# Changing a nanobody against a RelE/ParE family toxin

The starting design is a 124-residue nanobody that rests its CDR3 loop against a strand and neighbouring helices of its target, a type II toxin-antitoxin system RelE/ParE family toxin from unclassified Candidatus Bathyarchaeota.

Target sequence: MNRKYRIEFTPRFRRRFKALSRDVQVRILRKVKLLQDDPYLGKPLRGEWRGIYSLRIGNFRVLYQLKDDCVFLLTVAHRKRIYQRQS

Starting design: QVQLVESGGGLVQAGGSLRLSCAASGRTISTYTVGWFRRAPGKEREFVATIAAGSVSTFYTDSVKGRFTISRDHAKNTVSLQMNSLRPEDTAVYYCAASGFNLLITEEEFYDYWGQGTRVTVSA

The predicted pose of the binder on its target:
Amino acid sequence: MNRKYRIEFTPRFRRRFKALSRDVQVRILRKVKLLQDDPYLGKPLRGEWRGIYSLRIGNFRVLYQLKDDCVFLLTVAHRKRIYQRQS
Amino acid sequence: QVQLVESGGGLVQAGGSLRLSCAASGRTISTYTVGWFRRAPGKEREFVATIAAGSVSTFYTDSVKGRFTISRDHAKNTVSLQMNSLRPEDTAVYYCAASGFNLLITEEEFYDYWGQGTRVTVSA
Repeated sequence: MNRKYRIEFTPRFRRRFKALSRDVQVRILRKVKLLQDDPYLGKPLRGEWRGIYSLRIGNFRVLYQLKDDCVFLLTVAHRKRIYQRQS
Repeated sequence: QVQLVESGGGLVQAGGSLRLSCAASGRTISTYTVGWFRRAPGKEREFVATIAAGSVSTFYTDSVKGRFTISRDHAKNTVSLQMNSLRPEDTAVYYCAASGFNLLITEEEFYDYWGQGTRVTVSA
């Protein structure tokens, strides 16, 4: 009955993901895999981040959006830096 | 949902070559990251090579670098593993696997679809 959501890795996410240790990468992927079954697992953000969700993996956060049957992974960073604008 | 079928296994002498092929039933395999894994007698299944979805990006375990080449054949809708300079320690059942994650993935837990395997025996 329930459909699996497809996970899309954006260019920004890929760049930041590559910079993480393999241990952290694996922990992130395990949590991201859960979004395939429940894309609302992350915390919905408010204000200027409306429409974006935040998924917690230890001290890291993955920001993502839902569009149709796809989960777009927008970025990943340490919790202190995840809401900072970078050019 | 997708079924994978491996082919090309067999018996070969050390120093020889084999080409394994992986096809997806009813679906375009190019939308999946495809990995090859192998299980030698008495050992756990191990990663061999992977090719990312929609790209030519590849990654190999150290023991096969320079000898094995993973590639896509878009016309045939297959992923192949060219195995050159084979050694007796390459003897194993080889499994094709597919992931919807568009990344280079070496961990079998992220591959959702698996073939039944094809046996490769390399004699001394």

Numbering is sequential along each chain, not by an antibody scheme. Binder Phe101, Leu103 and Phe110 cover a largely hydrophobic surface around target Phe9 and Leu29. Binder Glu107, Glu109 and Asp112 form salt bridges with target Arg22, Arg30 and Lys33, respectively.

All structures and effects on binding here are computed predictions, not measurements. Each trial alters the best design so far, called the reference.

## Trial 1: Ser55 to Gly, Leu103 to Phe

Ser55, in CDR2, has no lasting target contact, while Leu103 lies against target Phe9, Arg14, Phe17 and Leu29. What follows from glycine and an aromatic ring?

Result: Predicted binding is much weaker, so the reference stays. Phe103 trades target Leu29 for Lys18, and binder Arg27 comes near the likewise positive target Arg6. Altered packing or repulsion may contribute, but neither change is isolated.

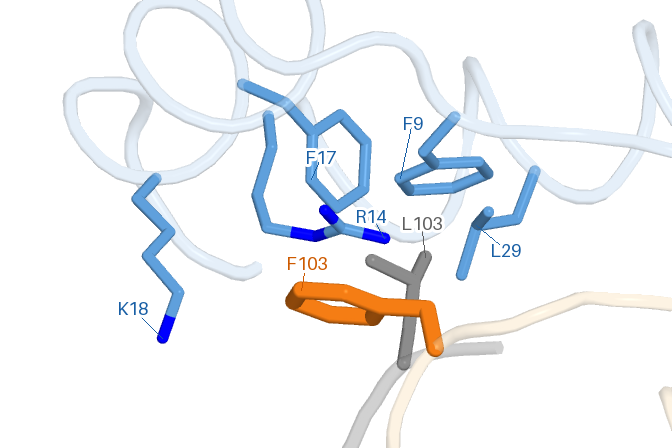
Leu103 to Phe, old side chain gray and new orange, with target Phe9, Arg14, Phe17, Lys18 and Leu29 in blue. These views use one predicted model apiece and draw its polar contacts as dashes; the discussion ignores those that don't recur across predictions.

## Trial 2: Leu104 to Glu, Phe110 to Glu

Leu104 grazes target Arg22, and Phe110 covers target Val26, Leu29 and Arg30. How do two acids fare on this basic target?

Result: The variant scores far below the reference and cannot be placed reliably. Putting a charge where a ring covers hydrophobic side chains is a plausible cause.

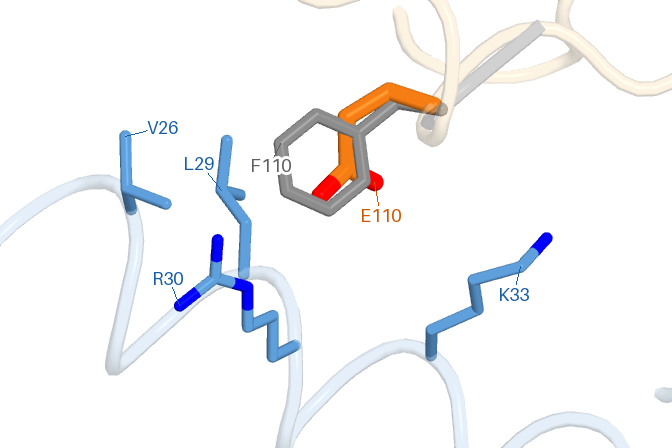
Phe110 to Glu, overlaid on the reference pose, with target Val26, Leu29, Arg30 and Lys33.

## Trial 3: Asn102 to Glu, Asp112 to Gln

The Asn102 backbone hydrogen-bonds to target Arg14, and Asp112 pairs with target Lys33. What if the negative charge moves from position 112 to 102?

Result: The predicted effect is strongly negative, with no dependable pose. Glutamine cannot keep the salt bridge, and Glu102 might repel nearby target Glu8; either could be responsible.

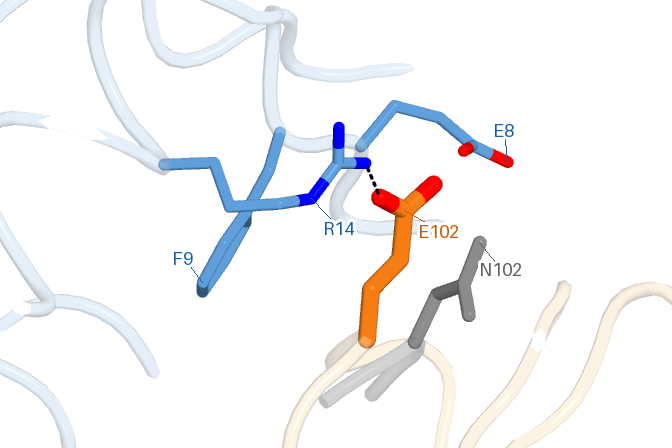
Asn102 to Glu, with target Glu8, Phe9 and Arg14.

## Trial 4: Leu103 to Tyr, Leu104 to Glu

Leu103 touches target Phe9, Arg14, Phe17 and Leu29, whereas Leu104 only brushes target Arg22. What do a phenol and an acid do here?

Result: The variant is expected to be a stronger binder and becomes the reference. Tyr103 meets target Phe9, Arg14, Phe17 and Lys18, and Glu104 forms a salt bridge with that arginine. Binder Gly100 and Asn102 gain backbone hydrogen bonds to target Ile7, although contact with target Val26 lapses. Charge pairing and a better fit along the strand probably help, with credit going to the changes jointly.

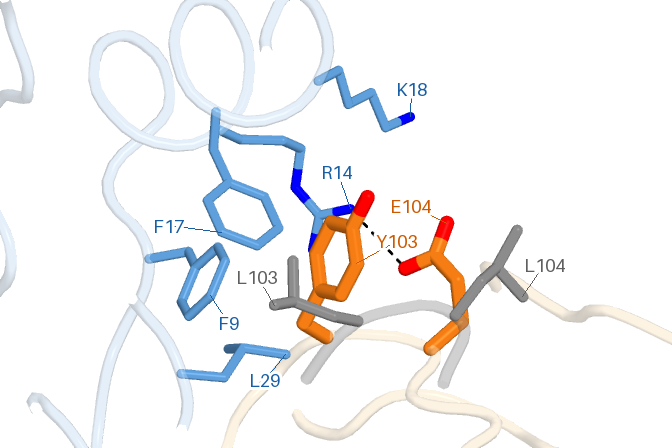
Leu103 to Tyr and Leu104 to Glu, with target Phe9, Arg14, Phe17, Lys18 and Leu29.

## Trial 5: Phe101 to Gly, Phe110 to Ile

Phe101 nestles among target Ile7, Phe9, Leu29, Val32 and Lys33, and Phe110 rests on target Leu29 and Arg30. What happens without these rings?

Result: Predicted binding is far weaker. The pose shifts, Gly101 only skims target Lys33 and Gln36, and Ile110 settles on target Val26 and Leu29. Binder Gly100 loses its backbone bond and Tyr103 some packing, suggesting that the lost bulk or added flexibility unsettles the loop.

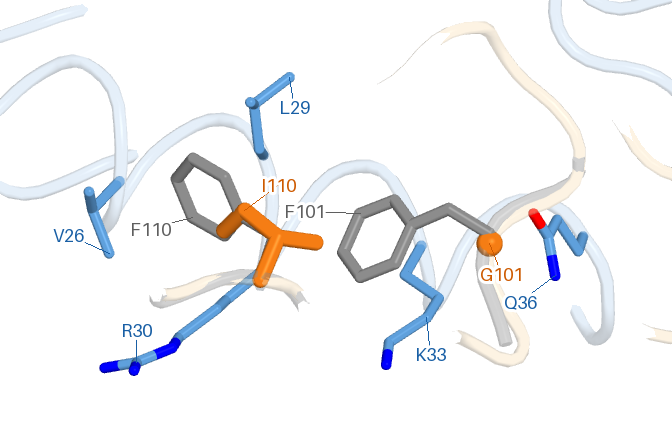
Phe101 to Gly and Phe110 to Ile, the old binder overlaid on the new pose, with target Val26, Leu29, Arg30, Lys33 and Gln36.

## Trial 6: Glu104 to Asp

Glu104 pairs with target Arg14. Does length matter when the charge is kept?

Result: The variant scores below the reference. Asp104 holds no stable target contact, probably because it is one methylene too short to reach the arginine.

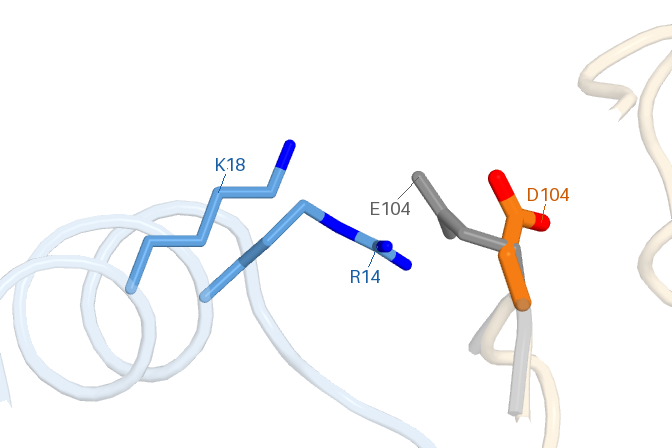
Glu104 to Asp, with target Arg14 and Lys18.

## Trial 7: Gly100 to Lys, Tyr103 to Phe

Gly100 bonds backbone to backbone with target Ile7, and Tyr103 contacts target Phe9, Arg14, Phe17 and Lys18. What comes of adding a positive charge and removing a hydroxyl?

Result: A much weaker binder is expected. Lys100 loses the backbone bond and merely grazes target Lys4, Tyr5, Ile7 and Gln36, while Phe103 keeps tyrosine's neighbours. Lysine may suit this basic region poorly, though the missing hydroxyl could also matter.

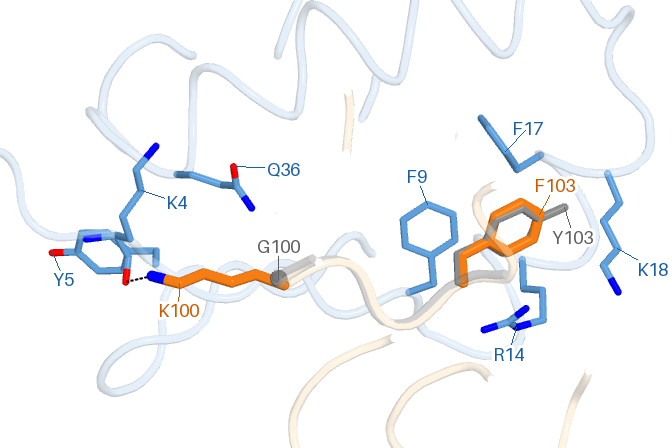
Gly100 to Lys and Tyr103 to Phe, with target Lys4, Tyr5, Phe9, Arg14, Phe17, Lys18 and Gln36.

## Trial 8: Phe101 to Gln, Phe110 to Ile

Both rings touch target Leu29, and Phe101 also reaches target Ile7 and Phe9. How do an amide and a branched aliphatic side chain compare?

Result: The design scores far below the reference, and its placement is uncertain. Polar glutamine probably matches the hydrophobic patch badly, but Ile110 may share the blame.

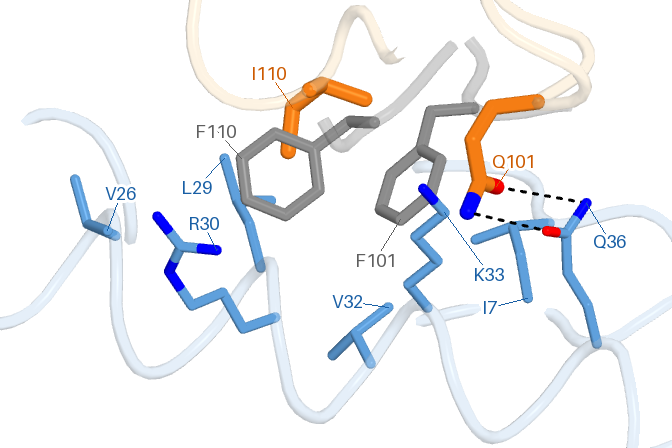
Phe101 to Gln and Phe110 to Ile, with target Ile7, Val26, Leu29, Arg30, Val32 and Lys33.

## Trial 9: Val56 to Gly, Gly100 to Leu

Val56, in CDR2, makes no consistent target contact, and Gly100 meets target Ile7 through its backbone. What does removing one side chain and adding another do?

Result: The predicted effect is positive, and both changes enter the reference. Leu100 keeps the backbone bond and lies against target Lys4, Arg6 and Gln36, while Gly56 still has no lasting contact. Leucine plausibly covers the carbon stems of these polar residues without adding charge, although an indirect effect of Gly56 remains possible.

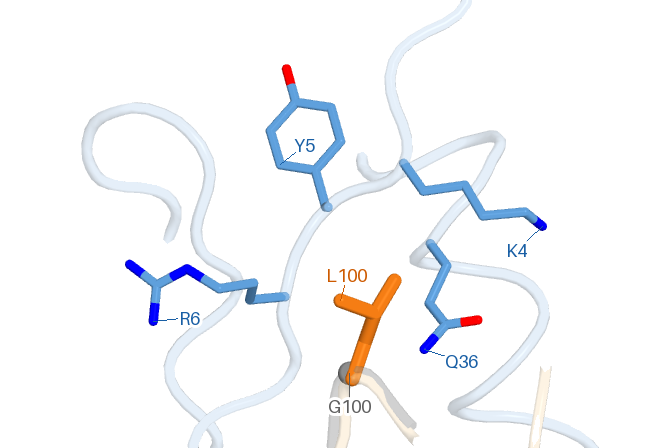
Gly100 to Leu, with target Lys4, Tyr5, Arg6 and Gln36.

## Trial 10: Phe101 to Arg, Thr106 to Tyr

Phe101 occupies the patch around target Ile7, Phe9 and Leu29, and Thr106 hydrogen-bonds to target Arg22. How are arginine and tyrosine received?

Result: Predicted binding is much weaker, and no trustworthy pose emerges. Arginine would bring charge into a hydrophobic site beside target Lys33, and bulky tyrosine might disrupt threonine's hydrogen bond.

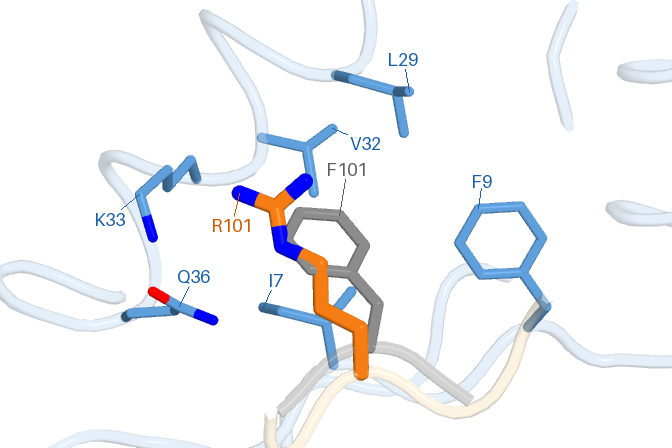
Phe101 to Arg, overlaid on the reference pose, with target Ile7, Phe9, Leu29, Val32 and Lys33.

## Trial 11: Leu100 to Phe, Phe101 to Gly

Leu100 touches target Lys4, Arg6 and Gln36, while Phe101 spans from target Ile7 to Lys33. What if the ring moves one position earlier?

Result: The predicted effect is strongly negative. Phe100 retains only target Gln36, Gly101 hardly reaches target Ile7, and the backbone bonds to Ile7 disappear. The relocated ring apparently cannot replace a side chain at 101.

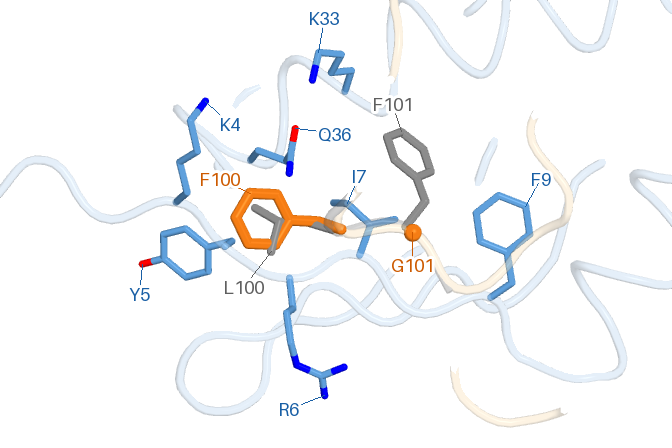
Leu100 to Phe and Phe101 to Gly, with target Lys4, Arg6, Ile7, Phe9, Lys33 and Gln36.

## Trial 12: Glu107 to Asp, Phe110 to Tyr

Glu107 pairs with target Arg22, and Phe110 now sits on target Leu29, Arg30 and Lys33. What do a shorter acid and an added hydroxyl bring?

Result: The variant scores far below the reference. Without a reliable pose, contacts cannot explain why; reduced reach or a poorly accommodated hydroxyl are possibilities.

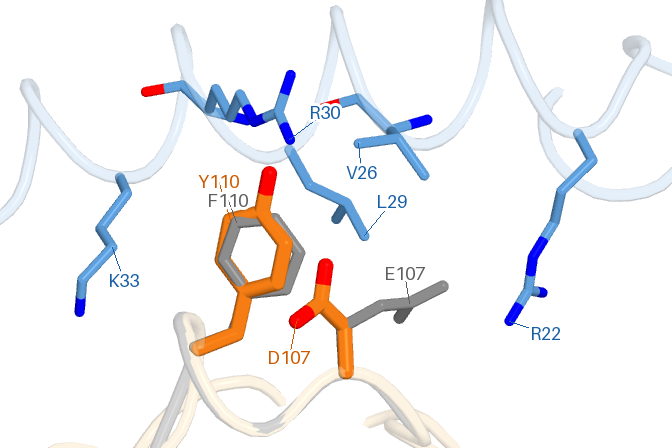
Glu107 to Asp and Phe110 to Tyr, overlaid on the reference pose, with target Arg22, Val26, Leu29, Arg30 and Lys33.

## Trial 13: Leu100 to Phe, Glu107 to Asp

Leu100 lies on target Lys4, Arg6 and Gln36, and Glu107 engages target Arg22. How do these changes fare with Phe101 and Phe110 intact?

Result: The design is expected to be a far weaker binder. Asp107 keeps the salt bridge, but Phe100 loses target Arg6 and the backbone bond to target Ile7. That points toward the ring as the cause, without proving it.

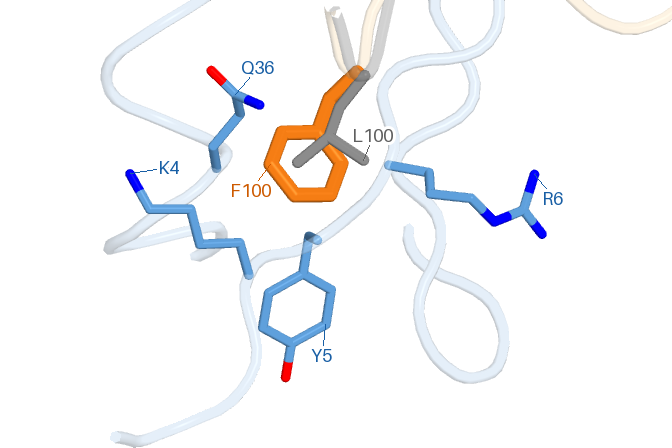
Leu100 to Phe, with target Lys4, Tyr5, Arg6 and Gln36.

## Trial 14: Ile105 to Ser

Ile105 leans on target Leu29. What does a small polar residue do there?

Result: Predicted binding is much weaker. Ser105 has no persistent target contact, and the binder sits differently. Isoleucine's bulk may support the loop's shape as well as touching the target.

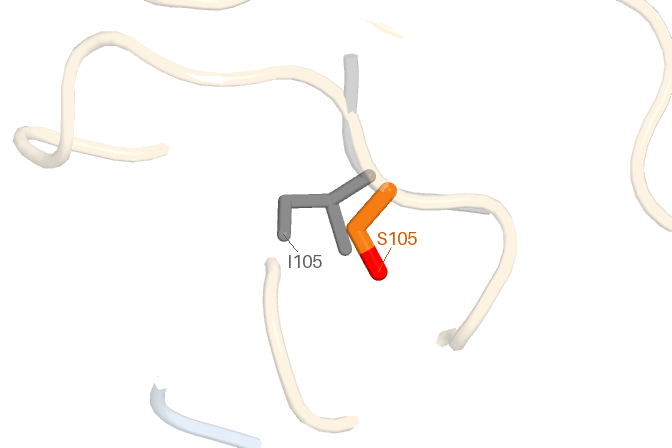
Ile105 to Ser, the old binder overlaid on the new pose, with no target residue near enough to draw.

## Trial 15: Tyr103 to Trp

Tyr103 fits against target Phe9, Arg14, Phe17 and Lys18. How does a larger aromatic compare?

Result: It scores far below the reference. Trp103 touches the same residues, so the contacts leave the drop unexplained.

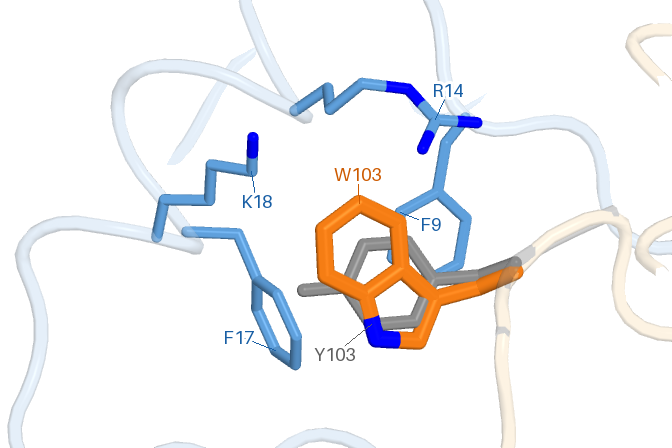
Tyr103 to Trp, with target Phe9, Arg14, Phe17 and Lys18.

## Trial 16: Phe101 to Ile

Phe101 contacts target Ile7, Phe9, Leu29, Val32 and Lys33. What happens with a smaller, branched hydrophobic side chain?

Result: Predicted binding is stronger, making this the reference. Ile101 touches only target Ile7 and Phe9. Binder Ser57 gains a hydrogen bond to target Arg14, while binder Leu100 leaves target Gln36 and binder Ile105 leaves target Leu29. Beta-branched isoleucine may favor an extended backbone beside the target strand, outweighing the lost packing.

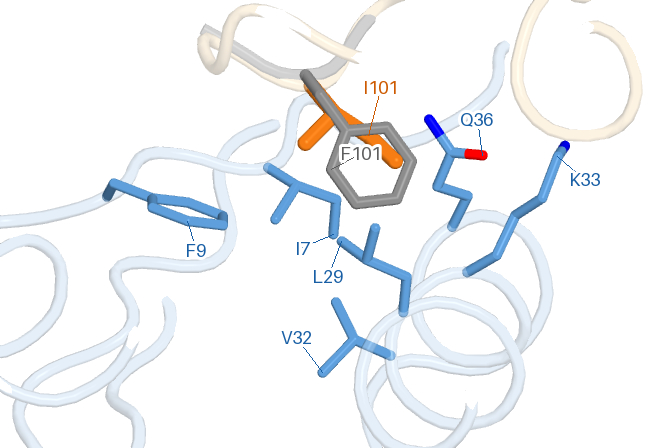
Phe101 to Ile, with target Ile7, Phe9, Leu29, Val32 and Lys33.

## Trial 17: Ile101 to Phe, Tyr103 to Phe

Ile101 meets target Ile7 and Phe9, and Tyr103 meets target Phe9, Arg14, Phe17 and Lys18. What does phenylalanine at both positions give?

Result: The predicted effect is strongly negative. Phe101 regains its broader packing and Phe103 keeps the same neighbours, but binder Ser57 loses its bond to target Arg14. Undoing the previous change likely explains part of the drop, and its size suggests that tyrosine's hydroxyl also matters.

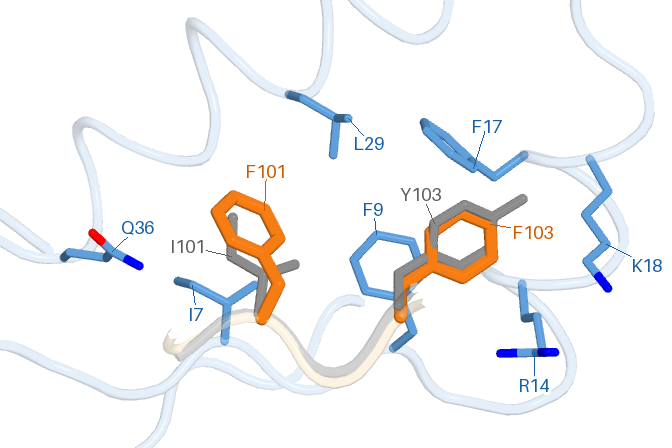
Ile101 to Phe and Tyr103 to Phe, with target Ile7, Phe9, Arg14, Phe17, Lys18 and Leu29.

## The final design and what this target wants

The best design, from trial 16, scores far above the start and has a confidently predicted interface. It carries Val56 to Gly, Gly100 to Leu, Phe101 to Ile, Leu103 to Tyr and Leu104 to Glu.

Final design: QVQLVESGGGLVQAGGSLRLSCAASGRTISTYTVGWFRRAPGKEREFVATIAAGSGSTFYTDSVKGRFTISRDHAKNTVSLQMNSLRPEDTAVYYCAASLINYEITEEEFYDYWGQGTRVTVSA

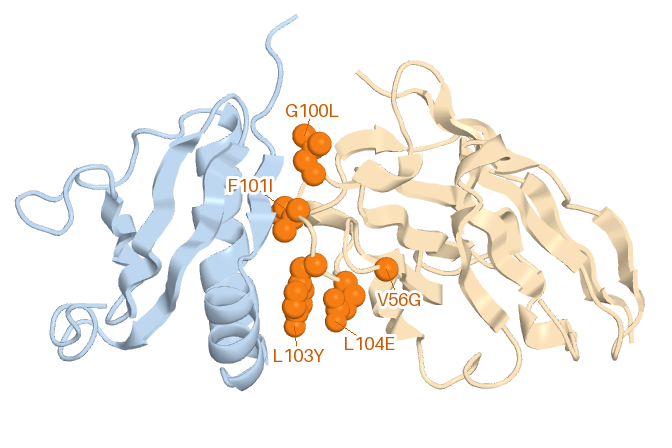
The final complex, target pale blue and binder pale orange, with side chains that differ from the start as orange spheres.

The predictions favor a CDR3 that follows the target strand, with binder Leu100 and Asn102 bonding to the backbone of target Ile7. They prefer aliphatic side chains there, leucine at 100 and isoleucine at 101. Around target Arg14, they favor tyrosine at 103 and the reach of glutamate at 104. Along the helix, they support keeping hydrophobic binder Ile105 and Phe110, with acids at 107, 109 and 112 facing target Arg22, Arg30 and Lys33, though those acids are never tested individually.

Single changes argue against tryptophan at 103, aspartate at 104 and serine at 105. Paired changes argue, less directly, against lysine or phenylalanine at 100, glycine or polar residues at 101, phenylalanine at 103, and replacing Phe110.